A tryptophan in a surface loop marks one edge of this binding site, which continues across polar and charged residues to a hydrophobic patch of phenylalanine and valines. The target is a peptidase M23 domain-containing protein from Microbacteriaceae, and the binder is a helical, 72-residue minibinder.

Target sequence: MPRWSWPVPSPHDVIRGYDAPEMVWSPGHRGIDIAAAPGAIVHAPDSGRVHFTGTVVDRPVLSLEHAGGVLSSFEPVDATVAAGEAVSRGQAIGILRPGHCPESACLHLGARVDGDYVSPLLLLGELPPSVLLPTESLP

Starting design: QEEPSIDILEEIDEDTLYDILFQMVEDGNPKVVVFLREKSPELAEKVKESLKKVHGRSDESIERFIRELEEQ

Predicted starting complex, target first:
């Protein structure tokens, strides 16, 4: 069983993949963008605790802290849980808002391990650590 | 009149903050330029410096964002 479960319902259409930034302050794509309609319920990919919830400029954001130095992040998401609150894997944690992926709505899902960004696909079991292939390499 | 805020700046780490800001820049968010110029000149300079240094390359939307930040 993969460490993370998908935070939105199927299909898990990743419309923009992970693109590792060279440095912390570098452009890139520090997560994946998953197609989802505004109003979709977002679920915790793993048990943990709400690390941060709030608004940056006008974007609602949510982050969870999990065991083993793992952080998850979600934007644009209006949290339905409070900072410091314990959450279970699969628990509803917020509601997707519009404003990301300009022509459509999507969820930006980020993953950090010991402070370093990684592809969330690794934790979702879609990208084995030693092989850079999708889980379903054949249609 | 309604003004964007990051009063929670001290509650999130810089890496998380910059990830959010970079995504908003790429999305073409109109309020992020205004916010950076008016509320956090220090953060605006860091964002500009980081975007200008990346790979020696430029993305059209990033170049437009930097130009707008400097000219408005």
């Amino acid at each position: 069983m993969p460490r993370w479960s998908w935070p939105v319902p199927s299909p898990h259409d990743v419309i923009r993949g992970y693109d590792a930034p060279e440095m912390v302050w570098s452009p890139g794509h520090r997560g994946i963008d998953i197609a989802a309609a505004p109003g979709a319920i977002v679920h915790a990919p793993d048990s943990g605790r709400v690390h941060f919830t709030g608004t940056v400029v006008d974007r609602p954001v949510l982050s969870l802290e999990h065991a083993g130095g793992v952080l998850s992040s979600f934007e644009p998401v209006d949290a339905t849980v409070a900072a410091g609150e314990a959450v279970s894997r699969g628990q509803a944690i917020g509601i997707l808002r519009p404003g990301h992926c300009p022509e459509s709505a999507c969820l930006h899902l980020g993953a950090r391990v010991d402070g370093d960004y990684v592809s969330p696909l690794l934790l979702l079991g879609e990208l084995p650590p030693s092989v850079l292939l999708p889980t379903e390499s054949l249609p | 009149q309604e003004e964007p805020s990051i009063d929670i700046l001290e509650e999130i780490d810089e890496d998380t903050l910059y990830d959010i800001l970079f995504q908003m820049v790429e999305d073409g968010n109109p309020k992020v330029v205004v916010f950076l110029r008016e509320k956090s000149p220090e953060l605006a300079e860091k964002v500009k410096e980081s975007l200008k240094k990346v790979h020696g390359r430029s993305d059209e939307s990033i170049e437009r964002f930097i130009r707008e930040l400097e000219e408005q």

Every structure here is computed, and every statement about binding is a prediction drawn from a modelled interface rather than a measurement. Each mutant is made from, and compared with, the best binder so far, called the working design.

## Mutant 1: I12T+K31T

The I12T+K31T mutant is predicted to reduce affinity. Beforehand, the binder's loop residue Ile12 rests on target Phe52, and Lys31 in helix 2 lies against target Asp58. Threonine offers less hydrophobic surface than isoleucine and lacks lysine's charge, but the mutant cannot be placed reliably, so the cause is uncertain.

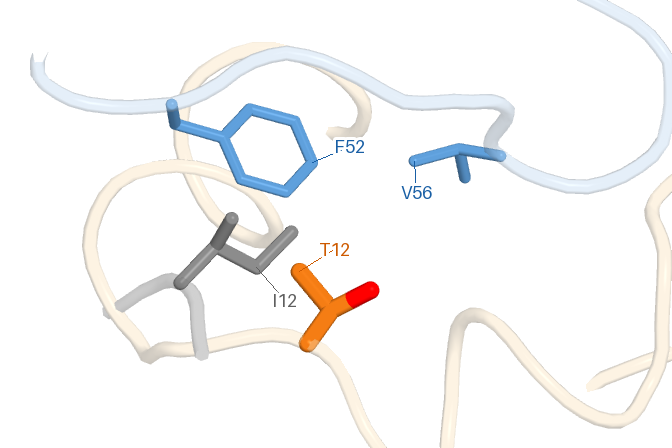
I12T overlaid on the earlier pose near Phe52 and Val56, with the old side chain gray, the new one orange and target residues blue. Here and below, any dashes link polar atoms that lie close in one sampled model; some don't hold up in repeat predictions, and the text doesn't count them.

## Mutant 2: F35I

Introduce F35I and predicted binding declines. Phe35, in the binder's helix 2, covers target Val57. The smaller isoleucine may fail to fill that space, though again there is no trustworthy pose to check.

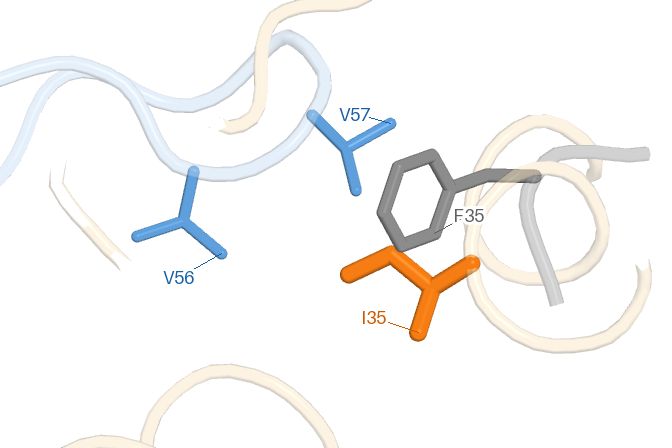
F35I beside target Val56 and Val57.

## Mutant 3: Q23N

Modelled engagement of the target strengthens with Q23N. In the binder's helix 1, Gln23 simply leans on target His108. Asparagine hydrogen-bonds to target Glu75 and His108 and also meets His100, so the shorter side chain seems to position the same amide better among these polar partners. This becomes the working design.

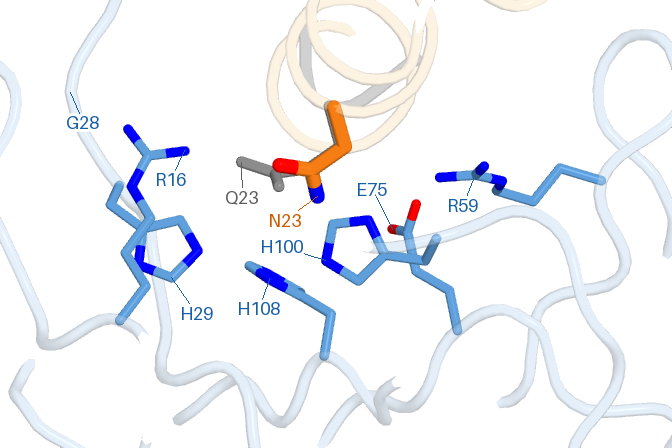
Q23N among target Glu75, His100 and His108.

## Mutant 4: K31I

The predicted outcome of K31I is essentially no change. Isoleucine keeps lysine's contact with target Asp58 and adds Val57, while binder Asp15 loses its packing against target Arg112. A positive charge at position 31 appears dispensable here, but the edit is not kept.

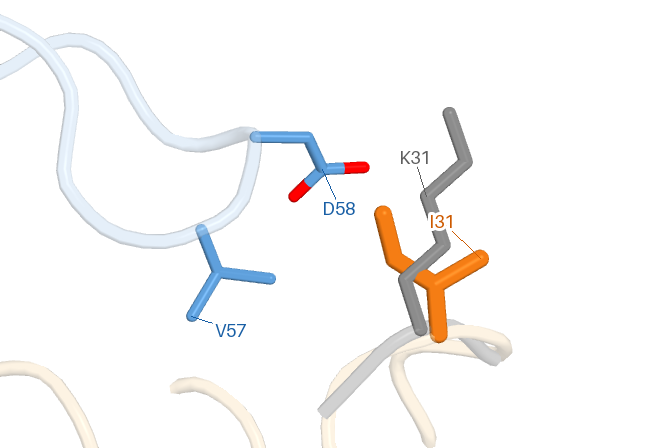
K31I beside target Val57 and Asp58.

## Mutant 5: D7A

With D7A, the binder is expected to bind much as before. Alanine removes a hydrogen bond from the binder's loop residue Asp7 to the backbone of target Thr55. That bond probably contributes little, as often happens where water can substitute.

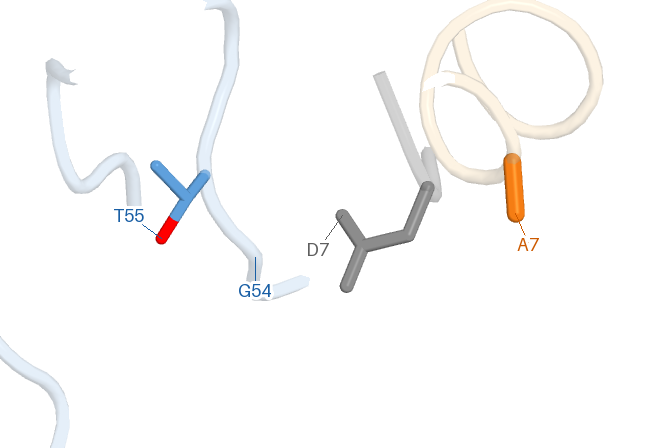
D7A near target Gly54 and Thr55.

## Mutant 6: S50I

S50I sharply reduces predicted affinity. Ser50, in the binder's helix 3, hydrogen-bonds to the backbone of target Trp25, whereas isoleucine has no hydroxyl and only grazes that residue. Binder Asp15 also loses contact with target Val24, and a new salt bridge from binder Lys31 to target Asp58 does not compensate. A small polar side chain seems to suit this close approach.

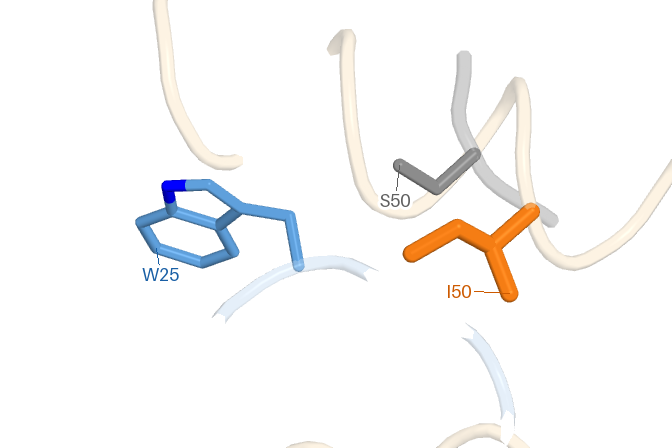
S50I at target Trp25, with the old binder overlaid on the new pose.

## Mutant 7: P4H+D19E

Introduce P4H+D19E and computed binding hardly shifts. The binder's new His4 only brushes target Thr55. In helix 1, Glu19 keeps aspartate's hydrogen bond to target His108 and adds bonds to Ser73 and Tyr117, but remains near the like-charged Glu75. Meanwhile, binder Phe22 loses contact with target Arg30. The extra bonds bring no net gain, and neither edit is kept.

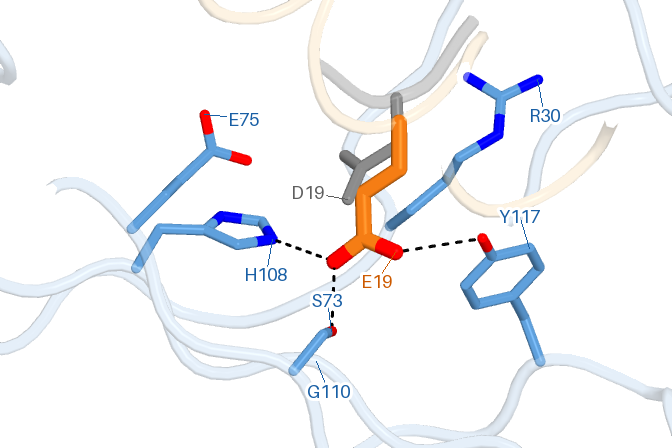
D19E among target Ser73, His108 and Tyr117.

## Mutant 8: T16L+V54R

Predicted engagement intensifies with T16L+V54R. Thr16, in the binder's helix 1, touches target Phe52 and hydrogen-bonds to Arg112; leucine instead settles against target Val61. Binder Arg54, in a loop, meets target Pro27 more lightly than valine does, and binder Lys31 gains a salt bridge to target Asp58. Hydrophobic burial by leucine is a plausible cause, though the edits are not tested separately. Both enter the working design.

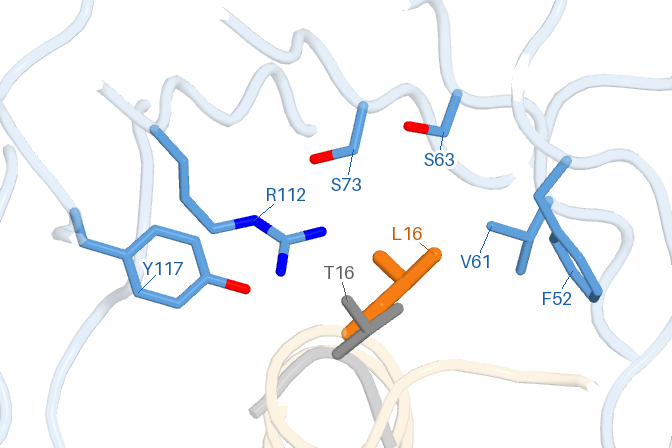
T16L among target Phe52, Val61 and Arg112.

## Mutant 9: D7E+E11N

The modelled outcome of D7E+E11N is a loss in binding. In the binder's opening loop, position 7 has no lasting target contact before or after, and position 11 only skims target Phe52 either way. The contacts do not explain the decline.

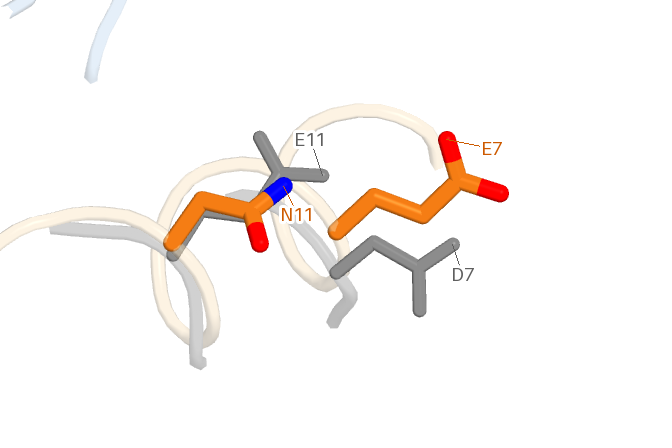
D7E and E11N, with no target residue close enough to draw.

## Mutant 10: D15Q+D19E

Carrying D15Q+D19E, the binder is predicted to bind about as before. In helix 1, Gln15 trades aspartate's salt bridge with target Arg112 for a hydrogen bond to the backbone of target Gly115. Binder Glu19 again reaches target Ser73 and Tyr117, while binder Asn23 loses packing against target His108. Gains and losses may cancel, and the working design stays.

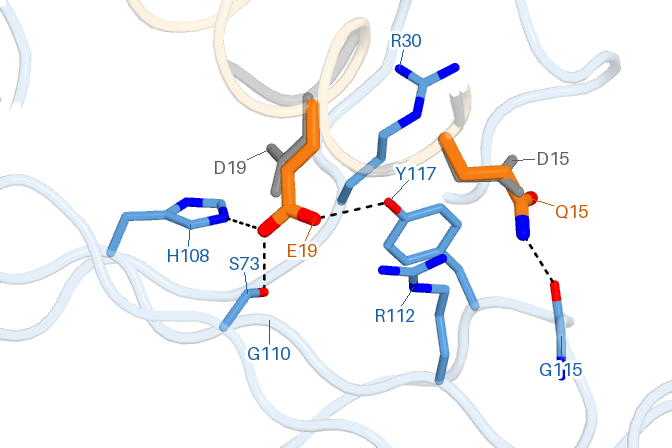
D15Q and D19E near target Ser73, Arg112, Gly115 and Tyr117.

## Mutant 11: D19E+M24L

D19E+M24L enhances predicted affinity. Binder Glu19 hydrogen-bonds to target Ser73, His108 and Tyr117, while Leu24, also in helix 1, takes methionine's place against target Val57 and Arg59. Elsewhere, binder Asp13 gains a hydrogen bond to target His51, and binder Leu16 reaches target Phe52.

Since the earlier pairs containing D19E are neutral, the less flexible leucine may make the difference, alone or together with glutamate. Both edits are carried forward.

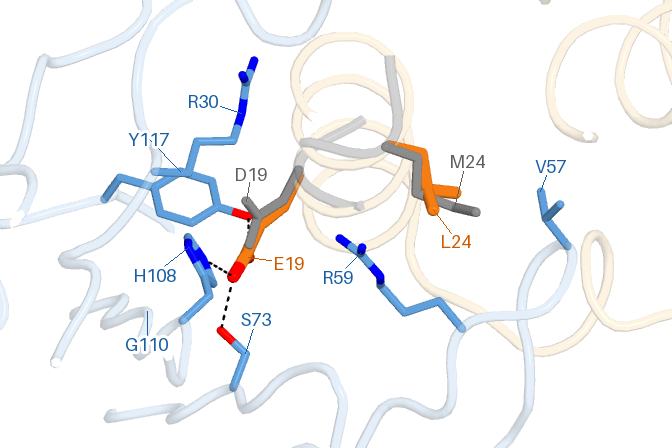
D19E and M24L near target Val57, Arg59, Ser73, His108 and Tyr117.

## Mutant 12: I8L+L17W

Make the I8L+L17W edits and computed binding falls. The binder's loop residue Ile8 nestles against target Phe52 and Gly54, a hold that leucine loses. Trp17 in helix 1 contacts target Val56 more fully than the original leucine, but apparently cannot compensate, or brings a cost of its own.

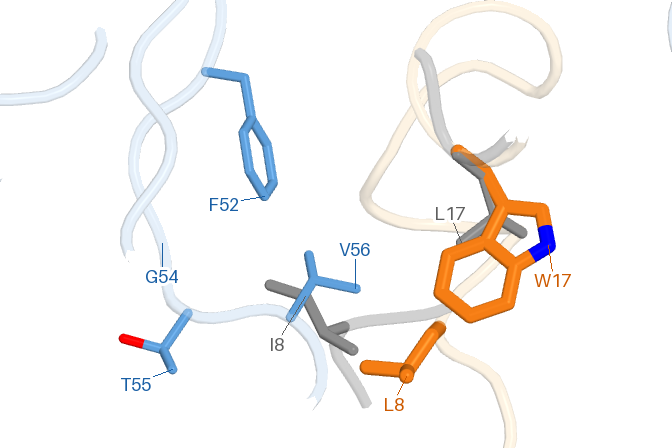
I8L and L17W near target Phe52, Gly54 and Val56.

## Mutant 13: L24A+V32A

Modelled engagement wanes with L24A+V32A. Binder Ala24 still meets target Val57 and Arg59, and position 32 in helix 2 still only grazes Val57. Nearby contacts rearrange, with binder Asn23 losing its packing against target Glu75. Trimming both side chains probably leaves space unfilled at the interface or between the binder's helices.

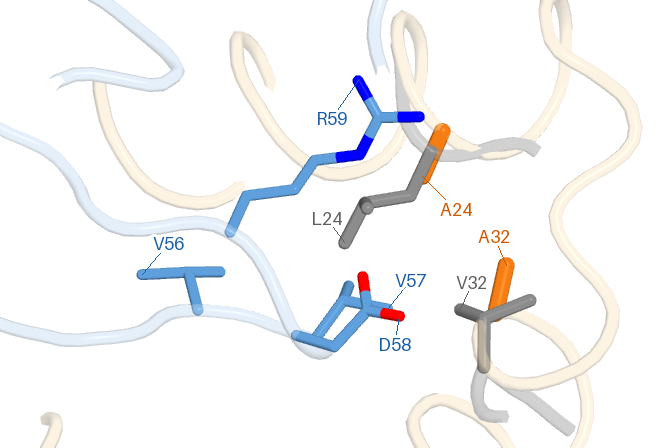
L24A and V32A near target Val57 and Arg59.

## Mutant 14: I20V+V32A

The predicted result of I20V+V32A is a large loss in binding. Val20, in the binder's helix 1, retains isoleucine's contacts with target Val56 and Val61 and adds Glu75. Binder position 32 remains at the fringe of target Val57, while binder Lys46 comes away from target Trp25. So large a loss from modest contact changes may reflect disturbed packing within the binder.

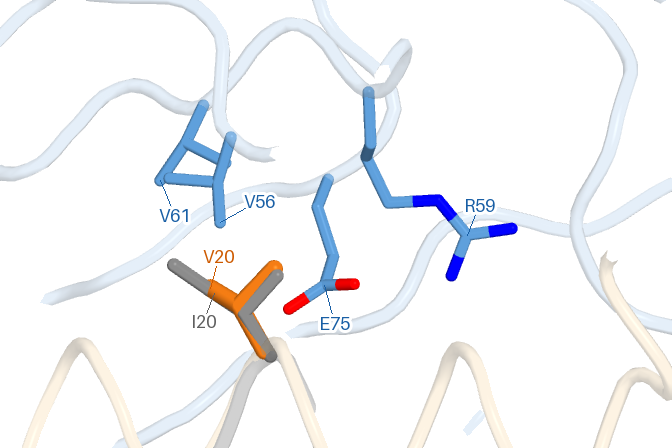
I20V among target Val56, Val61 and Glu75.

## Mutant 15: I20V+K31R

With I20V+K31R, the binder is expected to bind about as readily as the working design. Binder Val20 again touches target Val56, Val61 and Glu75, while Arg31 gives up lysine's salt bridge to target Asp58. Valine is tolerated here, which points to V32A, or its combination with I20V, as the source of the previous loss. Neither edit is kept.

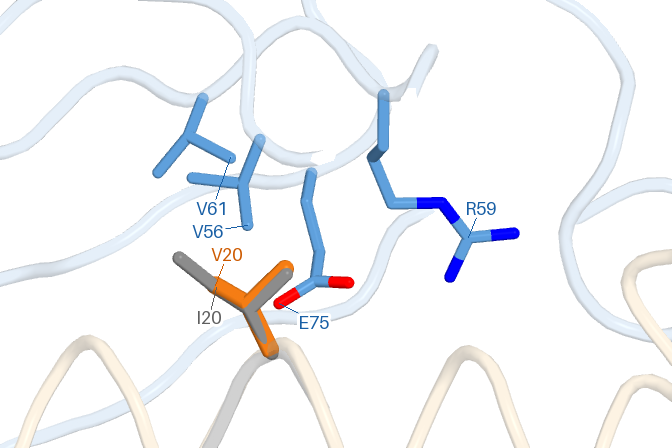
I20V with target Val56, Arg59, Val61 and Glu75.

## Mutant 16: D13T+L16I

D13T+L16I lowers predicted affinity. The binder's loop residue Asp13 has a salt bridge to target Arg112 and a hydrogen bond to His51; threonine manages only a hydrogen bond to Arg112. Binder Ile16 makes a backbone hydrogen bond to target Tyr117 but loses leucine's contacts with Phe52 and Val61. Lost charge, altered branching or both could be responsible.

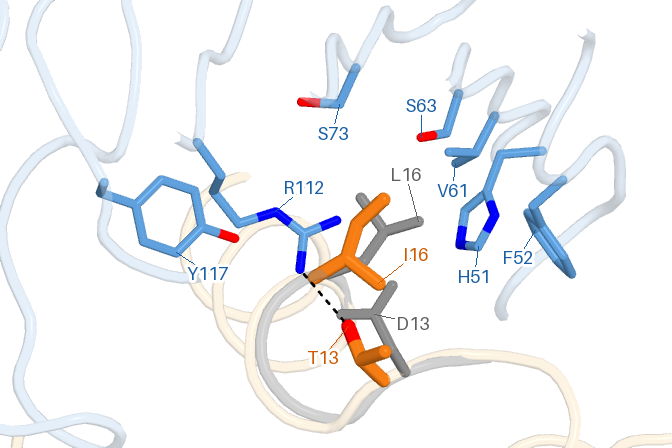
D13T and L16I near target His51, Phe52, Val61 and Arg112.

## Mutant 17: E26D+N29H

Introduce E26D+N29H and modelled binding drops steeply. Asp26 in the binder's helix 1 keeps the salt bridge to target Arg16, and His29 in the following loop keeps the hydrogen bond to target Asp58. However, binder Phe22 leaves target Arg30, and binder Lys31 loses its hold on Asp58. Keeping the same partners with a shorter acid and a bulkier ring may pull neighbouring residues out of place.

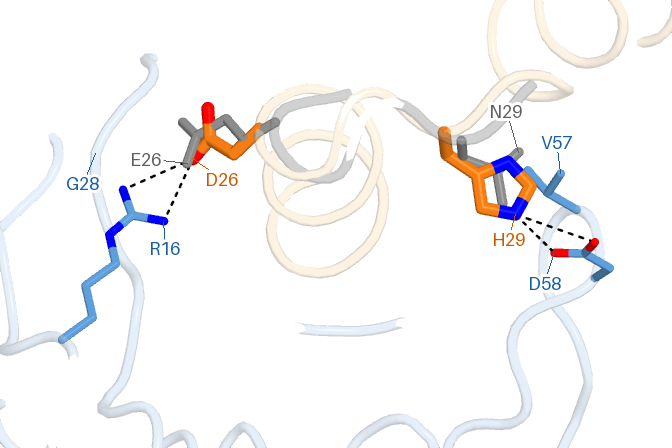
E26D and N29H near target Arg16 and Asp58.

## Mutant 18: D13A+N23S

Predicted engagement weakens with D13A+N23S. Binder Ala13 loses aspartate's links to target His51 and Arg112, apart from a faint touch on the arginine. Binder Ser23 hydrogen-bonds to target Arg59 and Glu75 but no longer reaches His100 or His108. Either loss could account for the result.

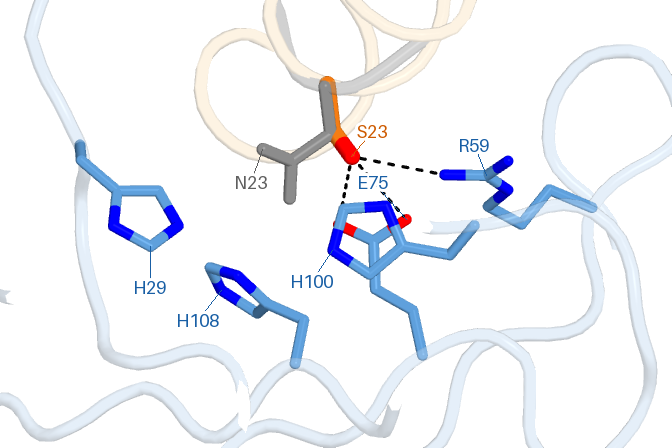
N23S among target Arg59, Glu75, His100 and His108.

## Mutant 19: L24M+N29D

The computed outcome of L24M+N29D is weaker binding. Binder Met24 contacts target Val57 and Arg59, as leucine does. Binder Asp29 replaces a hydrogen bond to target Asp58 with a like charge, and the salt bridge from binder Lys31 disappears. Repulsion is a likely contributor, though the return to methionine may also matter.

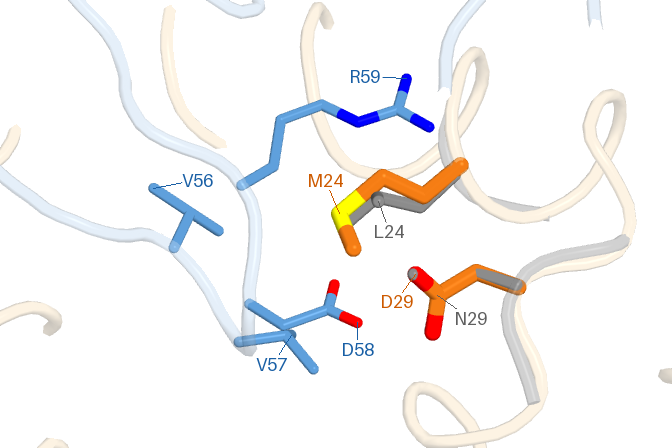
L24M and N29D near target Val57, Asp58 and Arg59.

## What the target wants

The best design overall is mutant 11, which carries T16L+D19E+Q23N+M24L+V54R. It is predicted to bind far better than the starting design, and its interface is modelled with confidence.

Final sequence: QEEPSIDILEEIDEDLLYEILFNLVEDGNPKVVVFLREKSPELAEKVKESLKKRHGRSDESIERFIRELEEQ

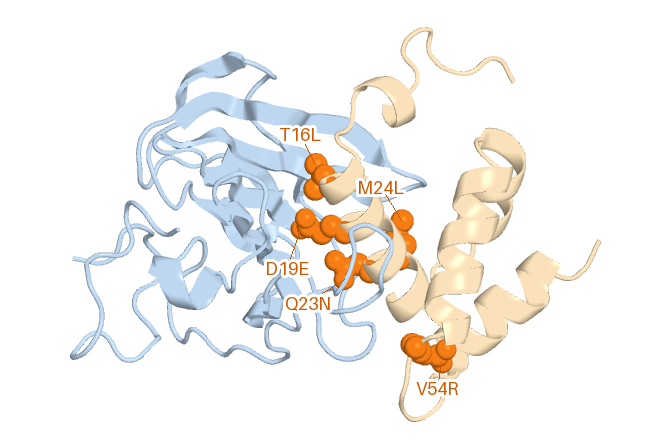
The final complex, with the target pale blue, the binder pale orange and side chains that differ from the start as orange spheres.

The predictions favor a binder whose first helix matches both the polar and the hydrophobic parts of the site. The clearest preference, isolated by a single edit, is the short amide of Asn23 beside target Glu75, His100 and His108. Binder Glu19 extends the hydrogen bonding to target Ser73 and Tyr117, though it features in a gain only alongside Leu24. Aliphatic side chains suit the hydrophobic part: Leu16 against target Phe52 and Val61, isoleucine or valine at 20 against target Val56 and Val61, and Leu24 against target Val57.

Around this core, the favored design keeps acids at 13, 26 and 27 facing target Arg112, Arg16 and Arg59, respectively, and a neutral Asn29 beside target Asp58. It also retains Ile8 and Ile12 on target Phe52, Phe35 on target Val57, and Ser50 at the backbone of target Trp25. Binder position 31 is more forgiving.

The predictions argue against swapping Ser50 for a bulky hydrophobe or shrinking Phe35. Less certainly, because the edits come in pairs, they also argue against trimming Val32, shortening Glu26, removing the charge of Asp13, or placing an acid or a larger ring at position 29.